The target is an archaeal phosphoribosylaminoimidazole-succinocarboxamide synthase.

Target sequence: MEKISEGKTKEVFSLDNEHVLLRFKDSVTAGDGAKADIIDGKGILNAQTSALLFRLLERDGIETHYVGMKDERTMIVKRLAMIPVEVVLRNYATGSIVKRLPIKEGEAFNPPIVEFFLKDDARHDPLLNYHHMRHLKLMNEEEARLVEEVMVRVNQTLSKVISKMGLILYDFKLEFGRVNGRLVVGDEISLDSMRVRDPTGRILDKDLYRKGYPLDQVKASYVEFLDRLRSVA

Starting minibinder sequence: SAEERRDRRQEDDLTRIYRATQAIIKSDDPDKEARLRALYRQLRALLARDLNPMIRRKADALKTSLRFNIEQARRDDARRAATGRS

Folding the sequences together gives this model.
């Protein structure tokens, strides 16, 4: 199988005309790659978490690129023309939004806020509006509205399962690609792409790494999340 | 302030209920359902108080978890009774 690209946390291999393999690496990164480490087994944890969450989305009628698993760290997914946009839905304020706007940490958004960011490390993933996305030929207005609707539906599925785990979903990021004229959820859904806390305020997600916690504690949190997810899925 | 002291007491109660819930879930206790129902009653009492939005959010998540795990414990007990031919 031919490797067709490699990112900070995943390798992409061509499987056939309609499928690729996503092999999850053990690398963890922050600050657009400025901070990087290795957590033994992290790739397996994220692949397994992503697989379970994609299955839950499909069960609720949301189309994703997920097909199955080749091995414990390698997903078989539909080949998409990926749109270089990160789409973030926020239920509660944390992360960049509290630095960018006069919004307090933990403040609830009702309805949730959906934001679009250009995937561009050199420009630090700048915020996009509909006009930017149209000009750059990323999405037209109709497509952006459909993406927002999908984000709301995904939020309902994820919030429900995470609540069953006794946890609170603060925000999450999705990426979308095109196939046969359809927009399809791609990439991954894991603690690298979600912010999740327990009722004591304990962080479970990659913010632990961003804040400098020991790597074994970051791993333990990812193991805990997967264990809880398996018990309620 | 009085408000801050009230909030701190409510968060302490919530933390205690949460930690007890997690410990019971992980245990092999044969009284798991009954113990979870007792914690659920305590949580309901907390939810009846005037909670700030952040505390209410945490309590609501715990409520969902308790309801799910009470039902799981009930189903596990029914399955065990059926396989034990009691």
């Amino acid at each position: 199988m031919e490797k067709i690209s490699e990112g900070k946390t995943k390798e992409v291999f061509s499987l056939d005309n309609e499928h690729v393999l996503l092999r999850f690496k053990d690398s963890v990164t922050a600050g657009d790659g400025a901070k990087a480490d290795i957590i033994d087994g992290k790739g397996i944890l994220n692949a397994q978490t992503s697989a379970l969450l994609f299955r839950l989305l499909e069960r609720d009628g949301i189309e994703t690129h997920y097909v199955g698993m080749k091995d414990e760290r390698t997903m078989i997914v539909k080949r998409l023309a990926m749109i270089p946009v990160e789409v973030v839905l926020r239920n509660y304020a944390t992360g960049s939004i509290v630095k960018r706007l006069p919004i307090k940490e933990g403040e609830a958004f009702n309805p949730p806020i959906v934001e679009f960011f250009l995937k561009d490390d050199a420009r630090h993933d700048p915020l996009l509006n509909y006009h930017h996305m149209r000009h750059l030929k990323l999405m037209n207005e109709e497509e952006a509205r459909l993406v927002e609707e999908v984000m709301v539906r995904v939020n309902q599925t994820l919030s429900k399962v995470i609540s069953k785990m006794g946890l609170i979903l603060y925000d999450f990021k999705l990426e979308f690609g095109r196939v046969n004229g359809r927009l399809v959820v791609g990439d991954e859904i894991s603690l690298d792409s979600m912010r999740v806390r327990d009722p004591t305020g304990r962080i479970l997600d990659k913010d632990l790494y961003r804040k400098g916690y020991p790597l074994d504690q970051v791993k333990a949190s990812y193991v805990e999340f997967l264990d809880r997810l398996r018990s309620v899925a | 302030s009085a408000e801050e002291r009230r909030d701190r007491r409510q968060e302490d109660d919530l933390t205690r209920i949460y930690r007890a819930t997690q410990a019971i879930i992980k245990s092999d206790d044969p009284d798991k359902e009954a113990r979870l129902r007792a914690l659920y009653r305590q949580l309901r009492a907390l939810l009846a108080r005037d909670l700030n939005p952040m505390i209410r959010r945490k309590a609501d998540a715990l409520k969902t978890s308790l309801r799910f795990n009470i039902e799981q414990a009930r189903r596990d007990d029914a399955r065990r009774a059926a396989t034990g031919r009691s």

All structures and effects on binding described here are computed predictions, not measurements.

The first design carries the binder mutation Asn69Glu, which is predicted to impair binding relative to the starting sequence, the initial baseline. Asn69, on helix 3, only grazes the target's Lys164. A glutamate might be expected to pair with that lysine, but the variant cannot be placed reliably on the target, so there is no evidence that such a pair forms.

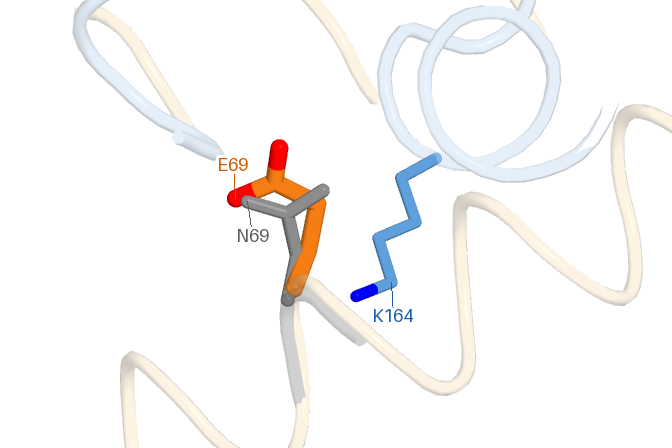
Asn69Glu overlaid on the baseline pose near target Lys164, with the old side chain in gray, the new one in orange and target residues in blue. In every panel, a dashed line is a polar contact in that particular model; only those that persist from model to model count as bonds in the text.

Ser65Glu, one turn earlier on the same helix, ranks lower than the baseline. The serine lies lightly against the target from Ser163 to Gly166, where a helix ends. The variant's binding mode is uncertain, but helix ends of this kind expose backbone carbonyls, which may make a poor neighborhood for a negative charge.

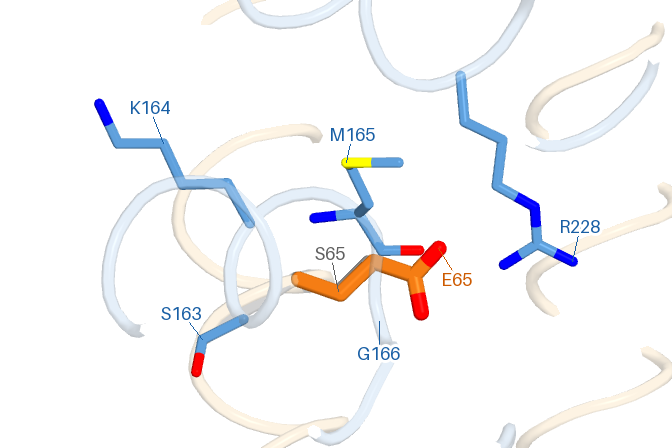
Ser65Glu overlaid on the baseline pose, with target Ser163 to Gly166 and Arg228.

With Tyr18Trp, on helix 1, predicted affinity decreases. The tyrosine rests against the target loop formed by Asp198, Pro199 and Thr200, and hydrogen bonds to the target's Asp198 and Arg228. No dependable complex is obtained with tryptophan, whose larger ring lacks a hydroxyl and probably cannot reproduce this arrangement.

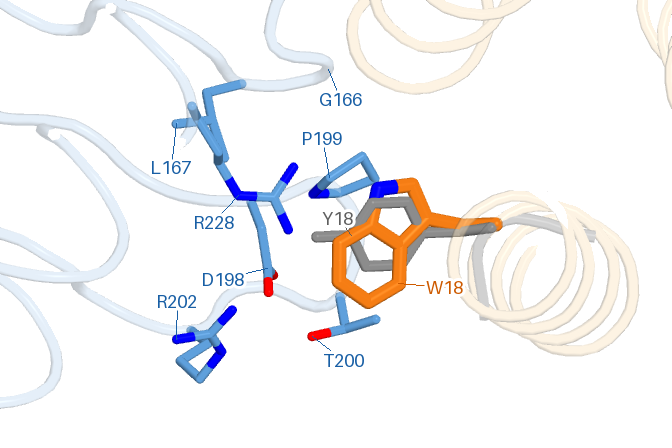
Tyr18Trp beside target Asp198, Pro199, Thr200 and Arg228.

Ala61Gly, on helix 3, is predicted to be damaging. The alanine makes glancing contact with target Ser163, Gly166, Leu167 and Ile168, whereas the glycine variant has no well-defined placement. Removing the methyl group may cost both a little nonpolar contact and some helix stability, since glycine makes a backbone more flexible.

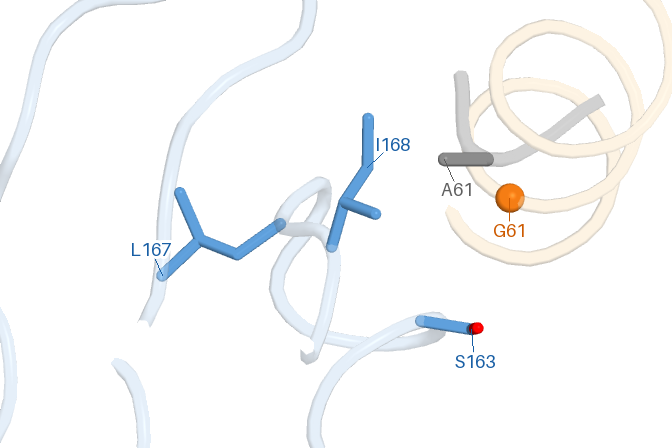
Ala61Gly with target Ser163, Leu167 and Ile168.

The next design, Tyr18Phe, is predicted to impair binding. Phenylalanine keeps the aromatic ring and lacks only the hydroxyl, so it cannot make the side-chain hydrogen bonds to target Asp198 and Arg228. Although the variant's pose is unreliable, the comparison suggests that the ring alone is not enough at this position.

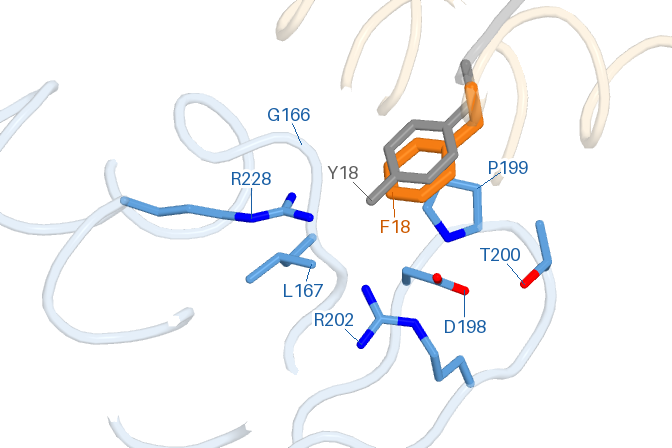
Tyr18Phe beside target Asp198, Pro199, Thr200 and Arg228.

Gln22Asn, on helix 1, ranks lower. The glutamine just reaches the target's Arg228, and asparagine offers the same amide on a side chain one methylene shorter. Reduced reach is a possible cause, but so faint a contact explains little, and the new geometry is unresolved.

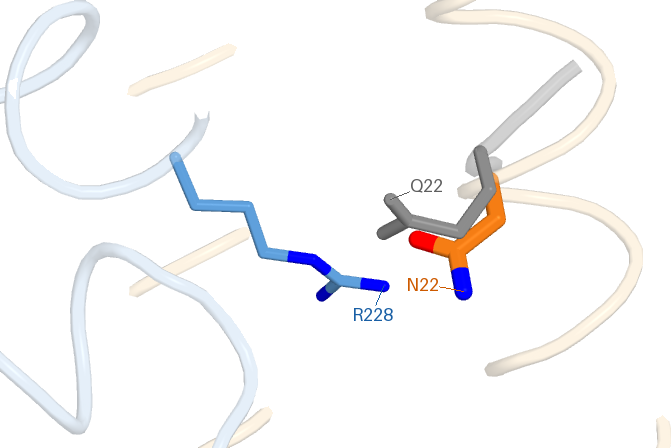
Gln22Asn near target Arg228.

When Arg57Trp/Ala61Gly/Phe68Met are introduced together on helix 3, predicted affinity decreases. In the baseline, binder Arg57 lies against target Tyr92 and Ile168 and hydrogen bonds to the backbone of Gly106, while binder Phe68 contacts target Lys164 and Val232. The triple mutant yields no trustworthy complex. Because Ala61Gly is already unfavorable alone, the effects of the other two mutations cannot be separated out.

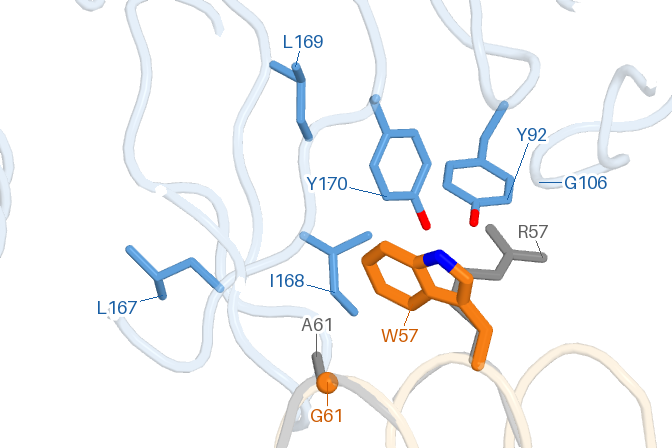
Arg57Trp and Ala61Gly overlaid on the baseline pose, with target Tyr92, Gly106 and Leu167 to Tyr170.

Thr64Trp is predicted to be damaging. This helix 3 threonine sits against the target's Ser163 and Lys164. The model does not settle on a position for the mutant, though a bulky indole is plausibly hard to accommodate where two helices meet. The starting sequence remains the baseline.

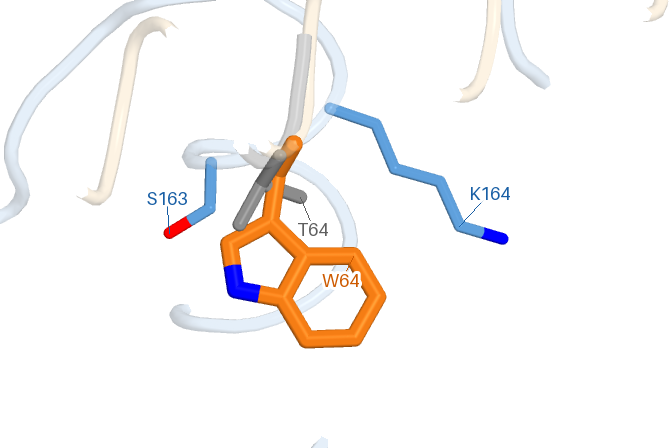
Thr64Trp with target Ser163 and Lys164.

Glu11Gln, on helix 1, is predicted to improve binding greatly. The glutamate has no consistent partner on the target, but the glutamine hydrogen bonds to the backbone of target Pro199. The likely reason is that an amide can donate a hydrogen bond to a carbonyl oxygen, which a charged carboxylate cannot. Packing also appears elsewhere, between binder Leu14 and target Pro199 and between binder Ala61 and target Ile168. This design becomes the baseline, and Gln11 is carried forward.

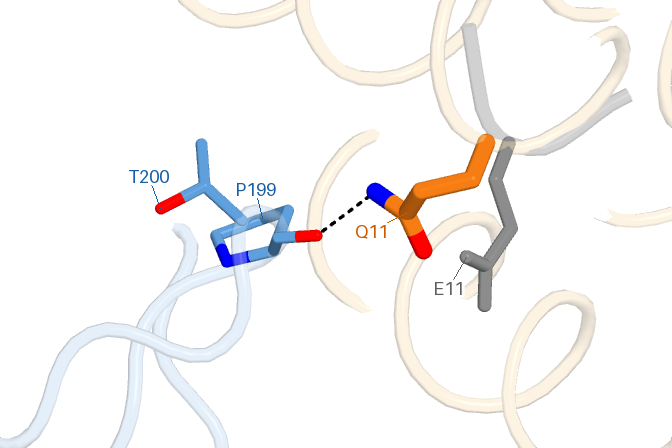
Glu11Gln with target Pro199 and Thr200.

Tyr18His/Thr64Gln/Phe68Leu ranks far lower than the new baseline. These mutations alter both contacting helices at once. Before the change, Tyr18 covers the target's Asp198 to Thr200 loop and hydrogen bonds to its Arg228, while binder Thr64 and Phe68 both touch target Lys164. Afterward no credible pose remains, and the loss cannot be assigned to any single mutation.

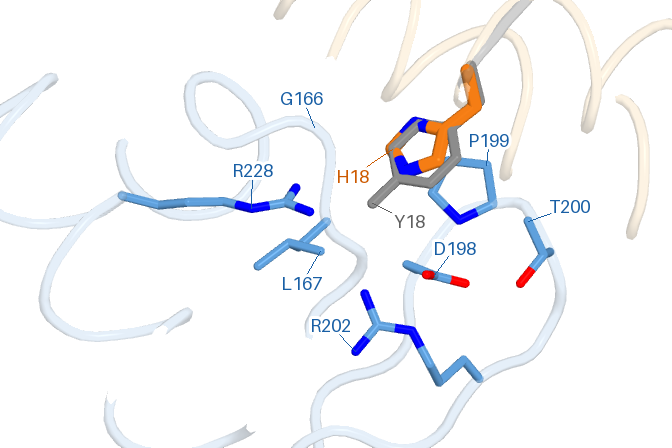
Tyr18His overlaid on the baseline pose, with target Asp198, Pro199, Thr200 and Arg228.

With Ser65Ile, predicted affinity decreases sharply. In the current baseline, the serine hydrogen bonds to the backbone of target Lys164. Isoleucine cannot make that side-chain bond, and its branch close to the backbone may fit poorly here. The mutant's placement is too uncertain to show whether it gains any contact in exchange.

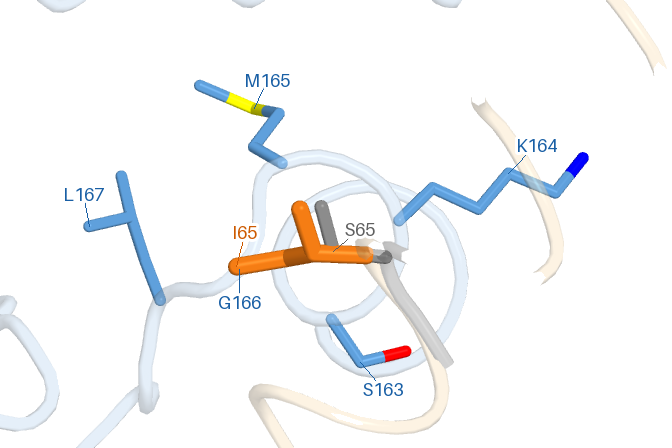
Ser65Ile overlaid on the baseline pose, with target Ser163 to Leu167.

Tyr18Ile is predicted to be severely damaging. Of the tyrosine's target partners, Asp198, Pro199, Thr200 and Arg228, isoleucine retains only Thr200, and the binder shifts. Its Gln11 and Leu14 lose their hold on target Pro199, and its Thr15 leaves target Thr200. Binder Thr21 and Gln22 meet that threonine instead, with Gln22 hydrogen bonding to its backbone. The tyrosine therefore appears to set the register of helix 1 along this loop.

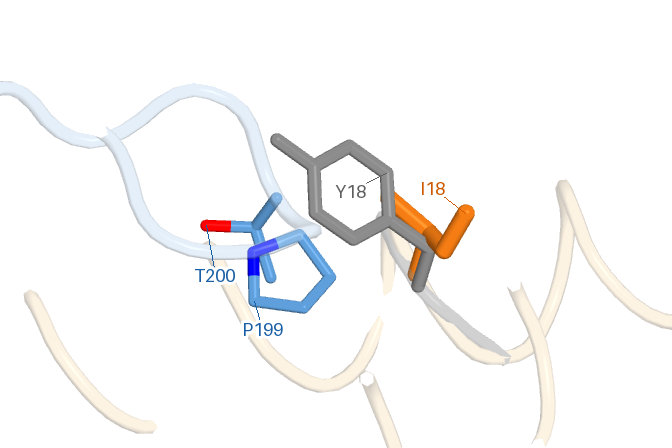
Tyr18Ile near target Pro199 and Thr200, with the baseline binder overlaid on the new pose.

The design containing Thr64Leu ranks far lower. Leucine touches the same target residues as threonine, Ser163 and Lys164, but neighboring contacts change. Binder Ala61 gains contact with target Ser163, while binder Arg57 and Phe68 lose their packing against target Ile168 and Lys164, respectively. As with tryptophan, the larger side chain may disturb the seating of helix 3.

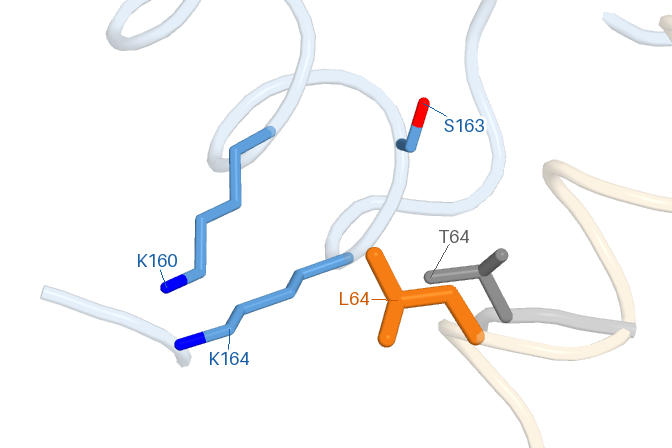
Thr64Leu with target Lys160, Ser163 and Lys164.

Lys58Arg, on helix 3, is predicted to be advantageous. Arginine preserves the positive charge and, like lysine, lies against target Ile168 and Pro199. The only other difference is that binder Leu14 loses its contact with target Pro199, so the contacts do not account for the gain. The baseline now contains both Gln11 and Arg58.

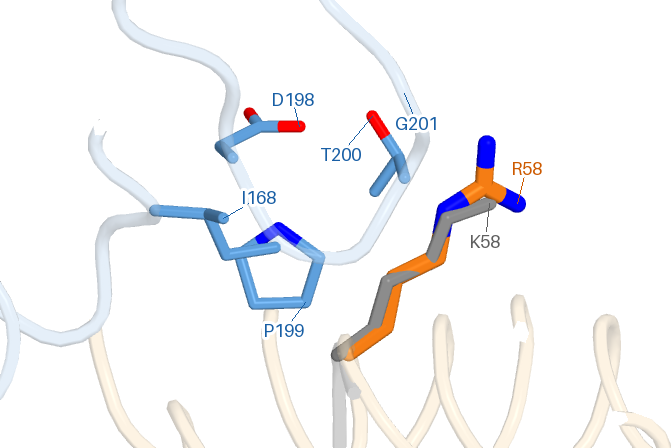
Lys58Arg with target Ile168 and Asp198 to Gly201.

The combination Arg58Gln/Ala61Ile/Ser65Met is predicted to impair binding substantially. Gln58 gives up target Ile168 but stays against Pro199 and hydrogen bonds to its backbone. Ile61 extends the alanine's contact with target Ile168 to Ser163, Gly166 and Leu167, and Met65 exchanges the serine's hydrogen bond for packing against target Met165 and Gly166. Meanwhile, binder Gln11 loses its bond to target Pro199. The two glutamines may compete for one carbonyl, although no mutation is tested alone. Added contacts do not guarantee a better prediction.

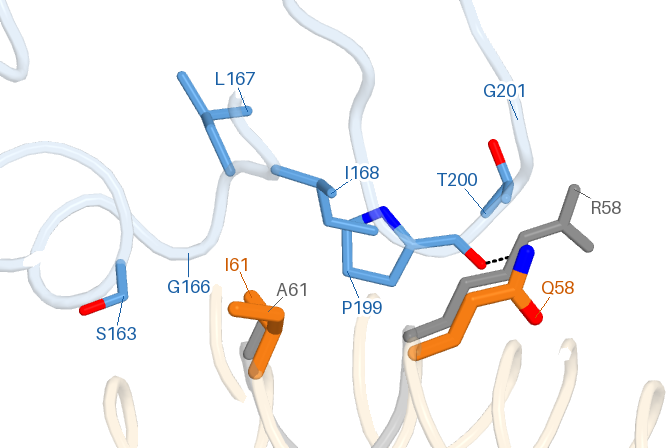
Ala61Ile and Arg58Gln with target Ser163, Gly166 to Ile168 and Pro199 to Gly201.

With Ala61Val/Ser65Tyr/Gln72Lys, all on helix 3, predicted affinity increases. Valine reaches target Ser163, Gly166 and Leu167 in addition to Ile168. Tyrosine replaces the serine's bond to the backbone of target Lys164 with packing against Met165 and Gly166, where the glycine's lack of a side chain may leave room for a flat ring. Gln72 has no stable contact, and Lys72 only brushes target Ser231. Binder Arg58 loses contact with target Ile168. Fuller coverage by Val61 and Tyr65 is a plausible explanation, but the credit belongs to the set, and all three mutations enter the baseline.

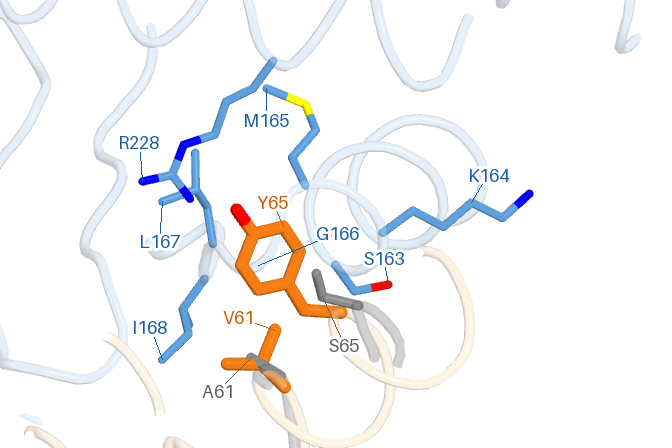
Ala61Val and Ser65Tyr with target Ser163 to Ile168 and Arg228.

Arg58Trp ranks far lower than this baseline. Tryptophan keeps the arginine's contact with target Pro199 and adds Ile168, but binder Tyr18 loses its hydrogen bond to target Asp198. The rigid ring may disturb the fit around this loop, and removal of the positive charge may also contribute. Arg58 is retained.

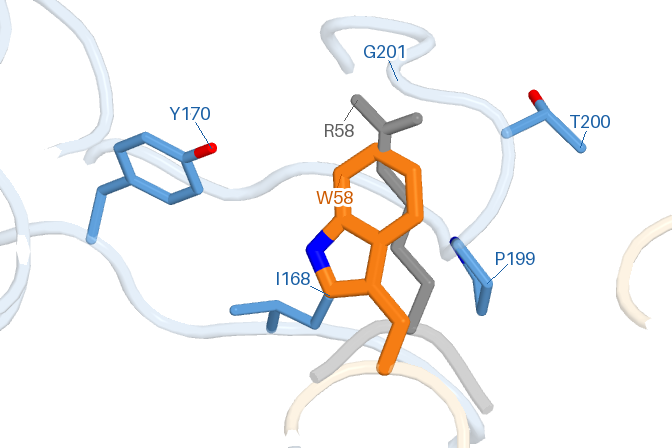
Arg58Trp with target Ile168, Tyr170 and Pro199 to Gly201.

The best design overall is Glu11Gln/Lys58Arg/Ala61Val/Ser65Tyr/Gln72Lys. It ranks far higher than the starting sequence, and its interface is predicted with confidence.

Final minibinder sequence: SAEERRDRRQQDDLTRIYRATQAIIKSDDPDKEARLRALYRQLRALLARDLNPMIRRRADVLKTYLRFNIEKARRDDARRAATGRS

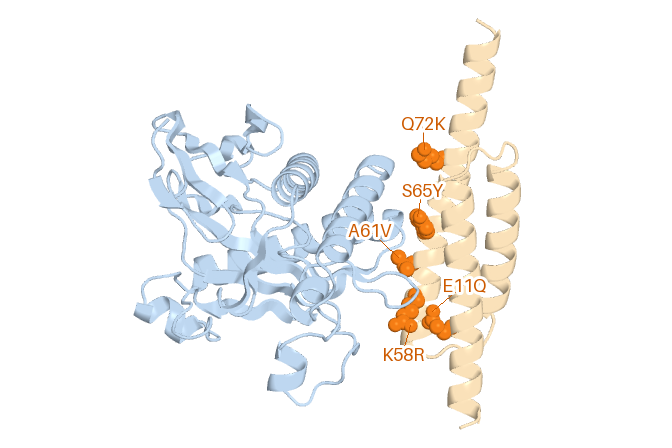
The final complex, with the target in pale blue, the binder in pale orange and the side chains that differ from the start as orange spheres.

For this target, the predictions favor a binder whose helix 1 meets the Asp198 to Thr200 loop with well-matched polar groups. Binder position 18 favors tyrosine, which combines a ring for packing with hydrogen bonds to target Asp198 and Arg228; tryptophan, phenylalanine and isoleucine all rank lower. Position 11 favors glutamine over glutamate, apparently as a donor to the backbone of target Pro199, and binder Thr15 adds contact with target Thr200.

On helix 3, the preferred design has arginine at position 57, spanning target Tyr92, Gly106 and Ile168, with binder Met54 also touching Gly106. Arginine is favored over lysine or tryptophan at position 58, beside target Pro199. Binder Val61 and Tyr65, supported only as a set with Lys72, cover much of the target from Ser163 to Ile168. Position 64 favors a small threonine, while binder Phe68 supplies a ring against target Lys164 and Val232. The predictions disfavor glycine at binder position 61, bulky residues at 64, isoleucine at 65, glutamate at 65 or 69 and the shorter asparagine at 22. They also caution against extra packing that comes at the expense of the hydrogen bonds made by binder Gln11 and Tyr18.